Antibody variants against TsaE

The starting design is an antibody Fv, a pair of heavy-chain and light-chain variable domains, modelled against a surface made mostly of loops on tRNA threonylcarbamoyladenosine biosynthesis protein TsaE from Synergistales. Every structure here is predicted, and every binding outcome is inferred from those structures rather than measured.

Target sequence: MNKPLPESAPICVVHSRSEEETWRLGALLSKKLSDGITILLFGGLGVGKTAFVRGFCEALGFLRVRSPSFTLVNRYRAGEREIIHSDLYRLEEGDIDDLDLQGEETGKSVLFIEWAERTHFFSDRALIAVHIAAPDMLNHPERRTFEFYAKNPEGRKVLSPLKKIIEEEFPL

Starting design: VH: QVQLQESGPGLVKPSQTLSLTCSFSGFSATSALFRIGWIRQPSGKGLEWLAHINYEDRKFYNPSLKSRLTISKDTSKNQVSLKITSVTAADTAVYFCAHIGVLGWYFDYWGQGTLVTVSS VL: DIQMTQSTSSLSASVGDRVTITCRASQSISKYLNWYQQKPGKAVKLLIYYANNLYSGVPSRFSGSGSGTDYTLTISSLQQEDFATYFCQQYTKSRFTFGQGTKLEIK

This is the structural model for those sequences.
Amino acid sequence: MNKPLPESAPICVVHSRSEEETWRLGALLSKKLSDGITILLFGGLGVGKTAFVRGFCEALGFLRVRSPSFTLVNRYRAGEREIIHSDLYRLEEGDIDDLDLQGEETGKSVLFIEWAERTHFFSDRALIAVHIAAPDMLNHPERRTFEFYAKNPEGRKVLSPLKKIIEEEFPL
Amino acid sequence: QVQLQESGPGLVKPSQTLSLTCSFSGFSATSALFRIGWIRQPSGKGLEWLAHINYEDRKFYNPSLKSRLTISKDTSKNQVSLKITSVTAADTAVYFCAHIGVLGWYFDYWGQGTLVTVSS
Amino acid sequence: DIQMTQSTSSLSASVGDRVTITCRASQSISKYLNWYQQKPGKAVKLLIYYANNLYSGVPSRFSGSGSGTDYTLTISSLQQEDFATYFCQQYTKSRFTFGQGTKLEIK
Repeated sequence: MNKPLPESAPICVVHSRSEEETWRLGALLSKKLSDGITILLFGGLGVGKTAFVRGFCEALGFLRVRSPSFTLVNRYRAGEREIIHSDLYRLEEGDIDDLDLQGEETGKSVLFIEWAERTHFFSDRALIAVHIAAPDMLNHPERRTFEFYAKNPEGRKVLSPLKKIIEEEFPL
Repeated sequence: QVQLQESGPGLVKPSQTLSLTCSFSGFSATSALFRIGWIRQPSGKGLEWLAHINYEDRKFYNPSLKSRLTISKDTSKNQVSLKITSVTAADTAVYFCAHIGVLGWYFDYWGQGTLVTVSS
Repeated sequence: DIQMTQSTSSLSASVGDRVTITCRASQSISKYLNWYQQKPGKAVKLLIYYANNLYSGVPSRFSGSGSGTDYTLTISSLQQEDFATYFCQQYTKSRFTFGQGTKLEIK
């Protein structure tokens, strides 16, 4: 018996109407998600992946988020929290192991991986995916949709309770 | 609801080009979840991955065979094609297409396979 | 490339038995390993992904374990429908290598 694709059913869908709302979504998640999580970011160039990470980090008091597209991995400390921010845009899919991203999954770290379409990355920690799209680039170029997926059981445990909270903060 | 179906020529003469088509349904060729690969199995032997292609049209080939392989997709027809040039008897196998999970990189849905025999 | 070795090509067992199938990688693969079941005339089925995660709809009698280079698939109480060929598969570096398979036959 064939099963539906597990990745085709998001736990939560958010419509952001501006860069400020995208920042605010990141900030909400920084307050609600526990540490020890990996967040995979999917979406095209300029869609808002780094802005989302910035909202998360700035809510924790870290203001120097920079795109890791050339450095490949940036490491931030915000109090006791460690944020690892990676961008796979320039890597071949087979080269991800050279970054040792699983080694960055220390106990309390939060790992963001941009351009996650290009990696086979998986882990035993809570693992979620965020798919970001620009639904109307011609008429409403700042609008975004965010689809949230759980990649493993631990990711589902973290993300499922947040569905109602996110929907109340970002009503359709 | 995800379905994949292989089609191929059945019989191909040595030195010719083998052309295979995978028709799929239950997901979109333009979805970020789109990734389809080809795997073959000679009679009584193990499985061998040949190639895969994702929604960005990035293509990956088994290095031992890559000079003979071409994978492509037709998003309007929901089809993925594989060509293998200069075939020999060693290319006789059952050929499968399968979906590859983007979020887990596993072959989660397989076609039933199509037998291709290379014979004079 | 990384080679996957299933040292046992054929294994005989009876319904109700506990069966263990092993798979060894030529170098560490960091749990990037999946298990599949193949029956004649049927589509190949994914059983286990990332070494020890049970795929949706797979019976709970199947389990996986391992790390580094050594991995196992266990069937805790063999059922009639479990007689099949089992393959491991690694997926490091966006390349896929399968083990040779272990055929599980009725004793």

Residues are numbered sequentially along each chain, not by an antibody scheme. Heavy-chain Arg35, Tyr55 and Glu56 make polar contacts with target Glu117 and Arg118, while heavy-chain Val102 and Leu103 lie against target Phe42. Heavy-chain Trp105 and light-chain Tyr32, Tyr49, Tyr50 and Tyr91 gather around the target loop running from Thr119 to Ser123. Each trial makes one mutation in the parent sequence, meaning the best design so far.

1. Heavy-chain Glu56 forms a salt bridge with target Arg118. Is predicted binding gained or reduced with arginine in place of Glu56?

Result: Greatly reduced. The variant has no reliable pose, and the parent sequence stands. Reversing the charge probably turns attraction into repulsion, especially with heavy-chain Arg58 already near the same target arginine.

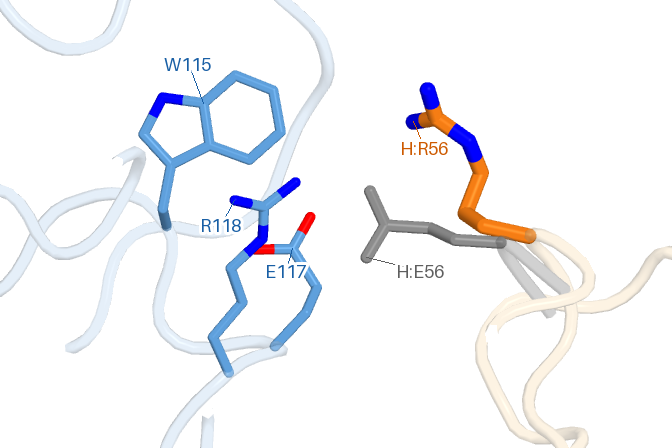
Arginine in place of heavy-chain Glu56 is laid onto the parent's pose, with the old side chain gray, the new one orange and target Trp115, Glu117 and Arg118 blue. The close-ups each come from a single predicted structure, whose polar contacts are dashed; only those that persist from model to model count as bonds in the text.

2. Heavy-chain Tyr106, in CDR-H3, only grazes target Pro6 and Glu7. Does predicted binding get worse or better with leucine in place of Tyr106?

Result: Worse, most likely. The antibody can no longer be placed with confidence, and tyrosine stays. Such faint contacts do not explain the loss, though the ring may help support its own loop.

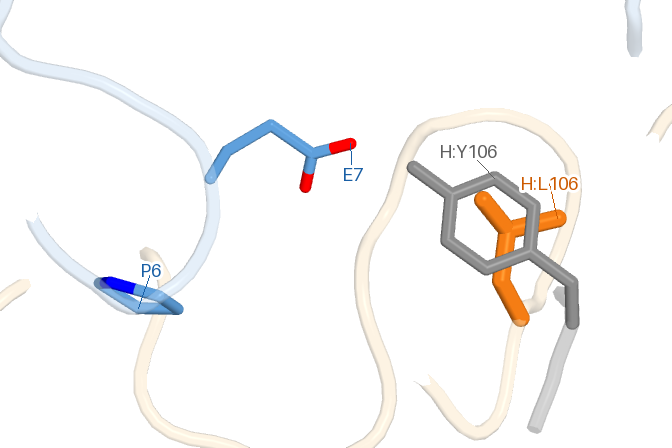
Leucine in place of heavy-chain Tyr106 is shown with target Pro6 and Glu7.

3. Light-chain Asn53, in CDR-L2, lightly touches target Phe122 and Pro153. What does leucine in place of Asn53 do to the modelled strength of the complex?

Result: Strengthens it greatly, and this variant becomes the parent sequence. Leucine packs against target Phe122, Asn152 and Pro153, suggesting that a nonpolar side chain suits the phenylalanine and proline rings better than an amide does. Elsewhere, heavy-chain Ala32 and Glu56 gain contacts with target Gly43 and Trp115 respectively, and light-chain Tyr49 gains a hydrogen bond to the backbone of target Lys151.

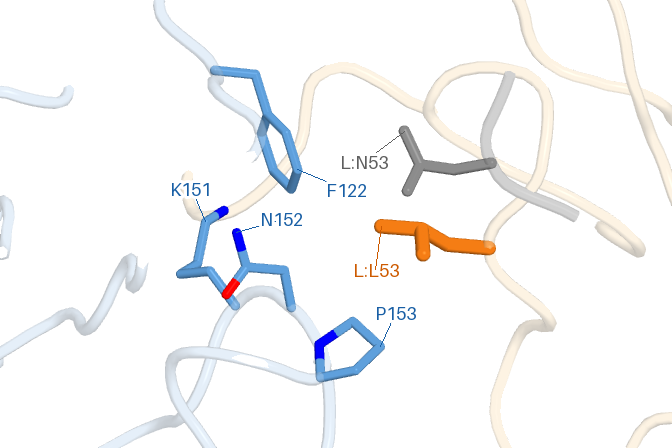
Leucine in place of light-chain Asn53 is shown with target Phe122, Lys151, Asn152 and Pro153.

4. Light-chain Ser94, in CDR-L3, now brushes target His120. Is computed binding gained or reduced with glycine in place of Ser94?

Result: Sharply reduced, so serine stays. Glycine only skims target Glu93 and Gly94. The backbone of light-chain Lys93 gains a hydrogen bond to target Asp97, but heavy-chain Ala32, Leu33 and Tyr55 all lose packing contacts. Glycine's flexibility may loosen the loop, with effects that spread across the interface.

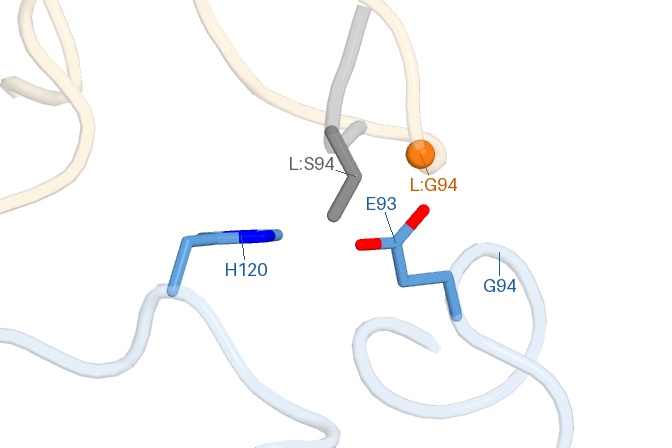
Glycine in place of light-chain Ser94 is shown with target Glu93, Gly94 and His120.

5. Light-chain Tyr50, in CDR-L2, rests against target Phe122 and Ser123. Is binding expected to get worse or better with isoleucine in place of Tyr50?

Result: Much worse, most likely. No dependable pose emerges, and the mutation is dropped. Isoleucine is hydrophobic, but its branched shape probably cannot cover this loop as a flat ring does.

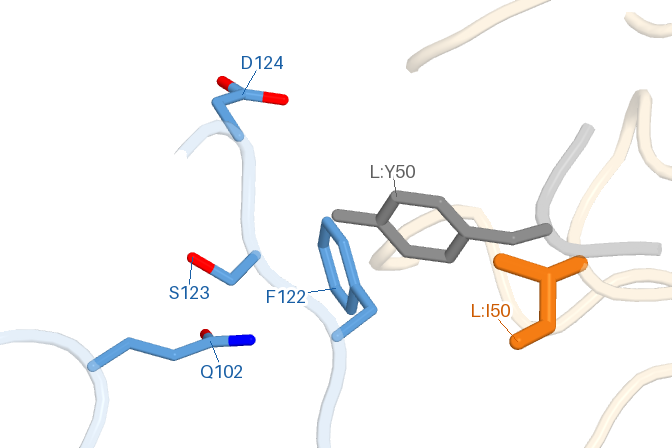
Isoleucine in place of light-chain Tyr50 is shown with target Gln102, Phe122, Ser123 and Asp124.

6. Light-chain Tyr32, in CDR-L1, lies against target His120 and Phe122 and hydrogen-bonds to target Gln102 and the Phe122 backbone. What does lysine in place of Tyr32 do to the predicted strength of the complex?

Result: Weakens it severely. The antibody's placement becomes uncertain, and tyrosine is kept. A flexible, charged side chain seems a poor substitute for a ring that both packs and holds a hydroxyl in position.

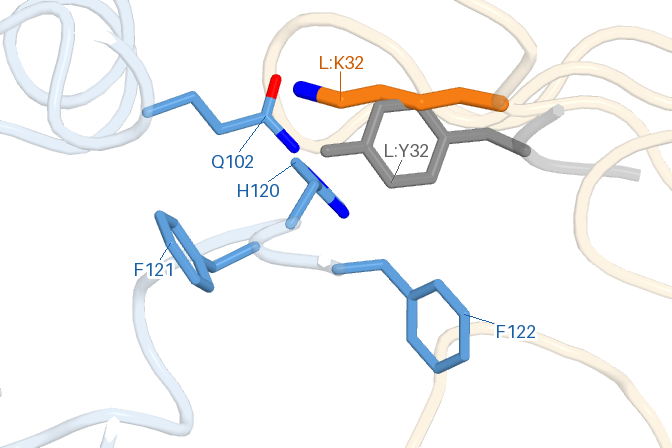
Lysine in place of light-chain Tyr32 is shown with target Gln102, His120, Phe121 and Phe122.

7. Heavy-chain Leu33, in CDR-H1, sits against target His131 on a strand in the current parent sequence. Is modelled binding gained or reduced with valine in place of Leu33?

Result: Greatly reduced, so leucine stays. Valine makes no consistent target contact, the pose shifts, and heavy-chain Ala32, Tyr55 and Glu56 lose packing contacts. The shorter side chain probably cannot reach the strand.

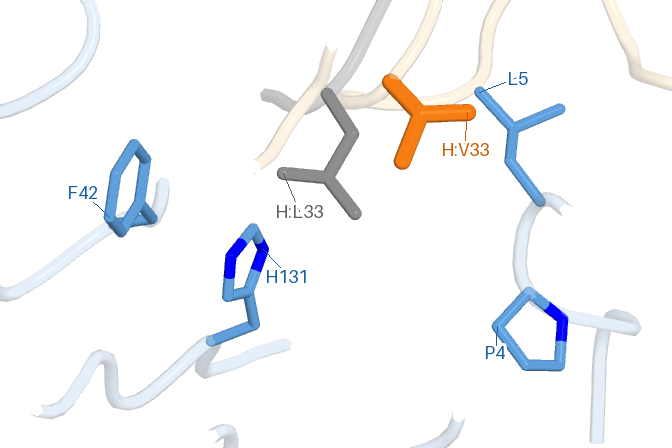
Valine in place of heavy-chain Leu33 is shown with target Pro4, Leu5, Phe42 and His131.

8. Heavy-chain Trp105, in CDR-H3, presses against target Thr119 and His120 and hydrogen-bonds to the Thr119 backbone. Does predicted binding get worse or better with tyrosine in place of Trp105?

Result: Far worse, most likely, and tryptophan is retained. Tyrosine keeps only the contact with target His120. The backbone of heavy-chain Val102 gains a hydrogen bond to target Lys151, but heavy-chain Ala32 and Leu33 lose packing and heavy-chain Glu56 loses its salt bridge. An aromatic ring alone appears insufficient, perhaps because the site needs the indole's breadth and its NH donor.

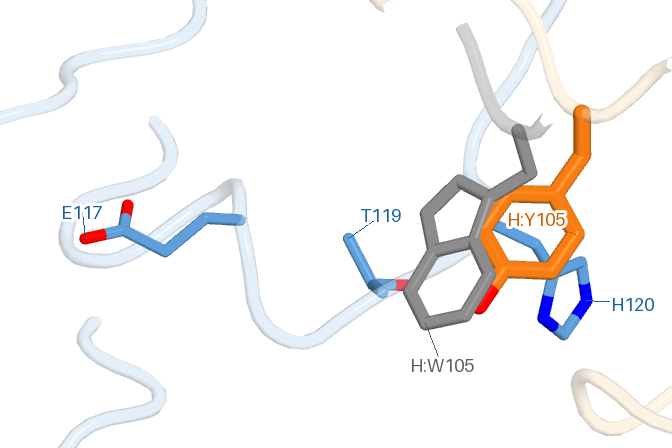
Tyrosine in place of heavy-chain Trp105 is shown with target Glu117, Thr119 and His120.

9. Heavy-chain Tyr109, at the end of CDR-H3, leans on target Leu5. What does aspartate in place of Tyr109 do to the computed strength of the complex?

Result: Nothing notable, and the parent sequence is unchanged. Aspartate just grazes target Pro6. The original contact, near the target's N-terminus, apparently contributes little.

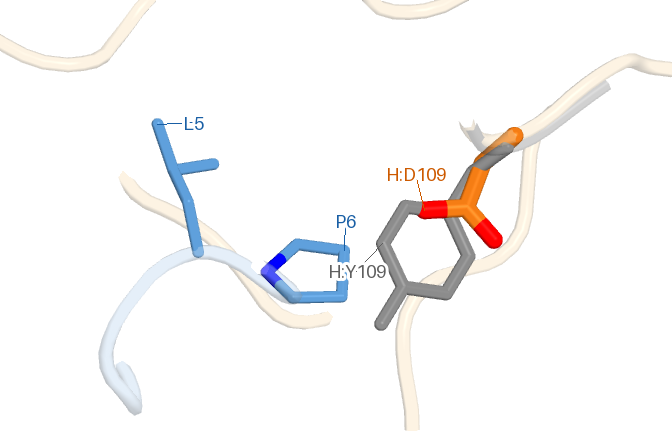
Aspartate in place of heavy-chain Tyr109 is shown with target Leu5 and Pro6.

10. Heavy-chain Leu33 contacts target His131. Is predicted binding gained or reduced with proline in place of Leu33?

Result: Reduced, and the mutation is set aside. Proline finds no steady partner, and the antibody shifts. Heavy-chain Ala32 and Val102 lose their packing against target Gly43 and Phe42, and heavy-chain Arg35 loses its hydrogen bond to the target Glu117 backbone. As with valine, lost reach is a plausible cause.

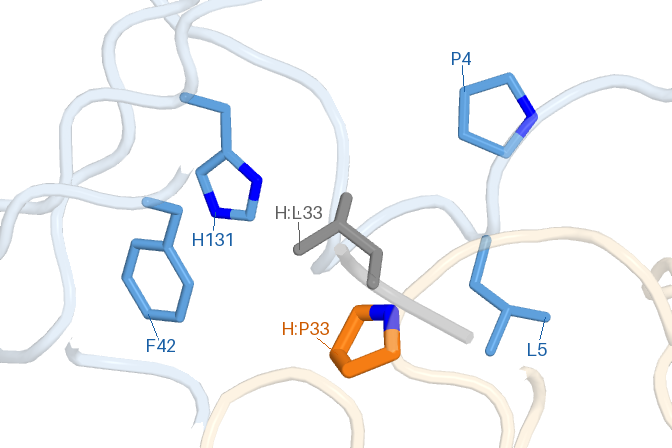
Proline in place of heavy-chain Leu33 is shown with target Pro4, Leu5, Phe42 and His131.

11. Heavy-chain Gly104, in CDR-H3, makes glancing contact with target Lys151. Is binding expected to get worse or better with aspartate in place of Gly104?

Result: Much worse, most likely. The prediction settles on no trustworthy pose, and glycine stays. Although aspartate could in principle pair with the lysine, there may be no room for a side chain, or the loop may need glycine's backbone freedom.

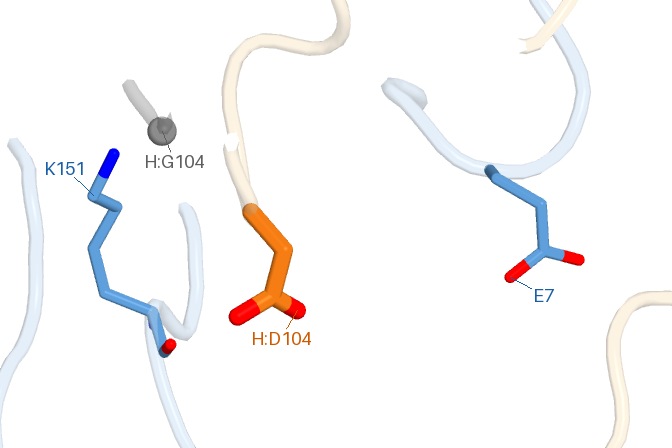
Aspartate in place of heavy-chain Gly104 is shown with target Glu7 and Lys151.

12. Heavy-chain Trp105 covers target Thr119 and His120, with a hydrogen bond to the threonine's backbone. What does aspartate in place of Trp105 do to the modelled strength of the complex?

Result: Weakens it greatly. No reliable pose remains, and the parent sequence stands. Aspartate offers neither a broad surface nor a side-chain donor, so this outcome, like that with tyrosine, suggests a need for the indole.

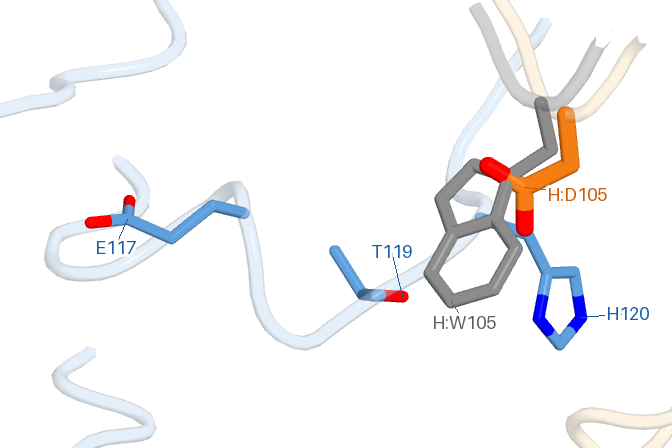
Aspartate in place of heavy-chain Trp105 is shown with target Glu117, Thr119 and His120.

13. Heavy-chain Gly101, in CDR-H3, is in faint contact with target Glu7. Is computed binding gained or reduced with asparagine in place of Gly101?

Result: Gained, and this variant becomes the parent sequence. Asparagine itself only brushes target Ser8. Heavy-chain Leu33 adds packing against target Phe42, while target Lys151 loses its packing with heavy-chain Leu103 and its backbone hydrogen bond with light-chain Tyr49. These contacts do not clearly explain the gain, which may reflect a small change in loop shape.

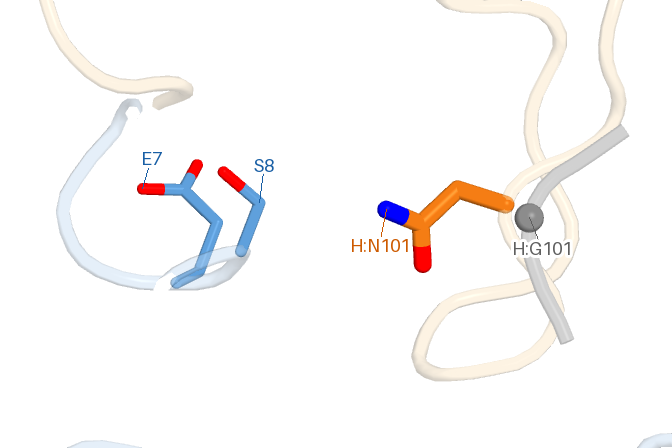
Asparagine in place of heavy-chain Gly101 is shown with target Glu7 and Ser8.

14. Light-chain Tyr91, in CDR-L3, rests on target His120. Does predicted binding get worse or better with valine in place of Tyr91?

Result: Worse, most likely, so tyrosine stays. Valine still meets target His120, but the pose moves. Heavy-chain Val102 and Leu103 come away from target Phe42, and heavy-chain Trp105 loses its hydrogen bond. New contacts, including light-chain Ser30 against target Phe122, do not appear to compensate. The tyrosine's bulk may help set the antibody's orientation.

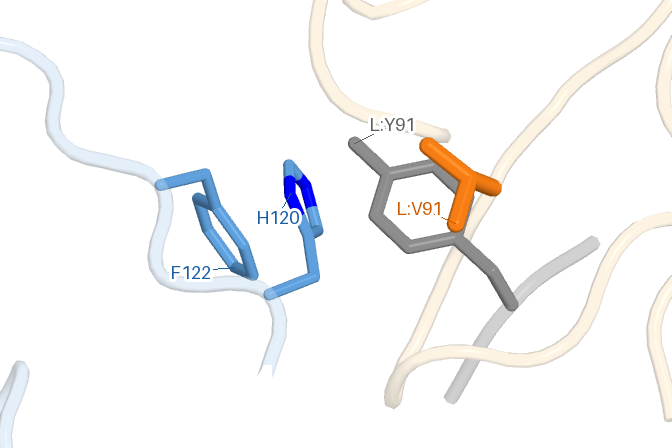
Valine in place of light-chain Tyr91 is shown with target His120 and Phe122.

The best design overall carries leucine in place of light-chain Asn53 and asparagine in place of heavy-chain Gly101. Its interface is modelled with confidence, and it is predicted to bind far better than the starting design.

Final design: VH: QVQLQESGPGLVKPSQTLSLTCSFSGFSATSALFRIGWIRQPSGKGLEWLAHINYEDRKFYNPSLKSRLTISKDTSKNQVSLKITSVTAADTAVYFCAHINVLGWYFDYWGQGTLVTVSS VL: DIQMTQSTSSLSASVGDRVTITCRASQSISKYLNWYQQKPGKAVKLLIYYANLLYSGVPSRFSGSGSGTDYTLTISSLQQEDFATYFCQQYTKSRFTFGQGTKLEIK

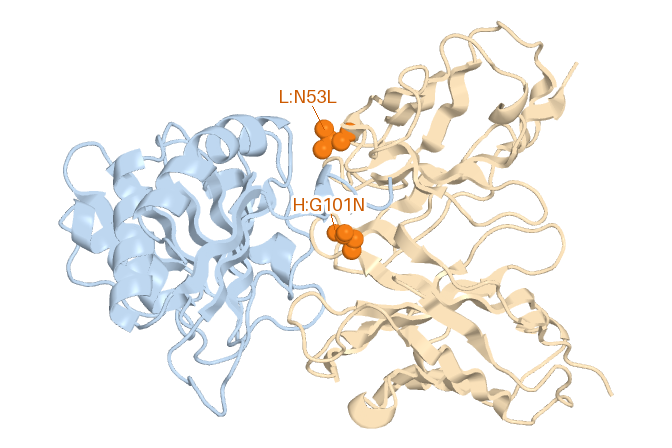
The whole final complex is shown with the target pale blue, the antibody pale orange and the side chains that differ from the start as orange spheres.

Against this target, the predictions favor aromatic side chains around the loop bearing target His120 and Phe122: tryptophan at heavy-chain 105 and tyrosines at light-chain 32, 50 and 91. A nonpolar leucine at light-chain 53 extends that patch to target Pro153. They also favor leucine at heavy-chain 33, long enough to reach target Phe42 and His131, and glutamate at heavy-chain 56, opposite target Arg118.

Several positions matter despite little direct contact, with the predictions preferring heavy-chain Asn101, Gly104 and Tyr106 and light-chain Ser94, whereas heavy-chain 109 accepts either tyrosine or aspartate. The changes they suggest avoiding are replacing the central aromatics with smaller or charged residues, shortening heavy-chain Leu33, adding positive charge opposite target Arg118, putting aspartate at heavy-chain 104 and putting glycine at light-chain 94.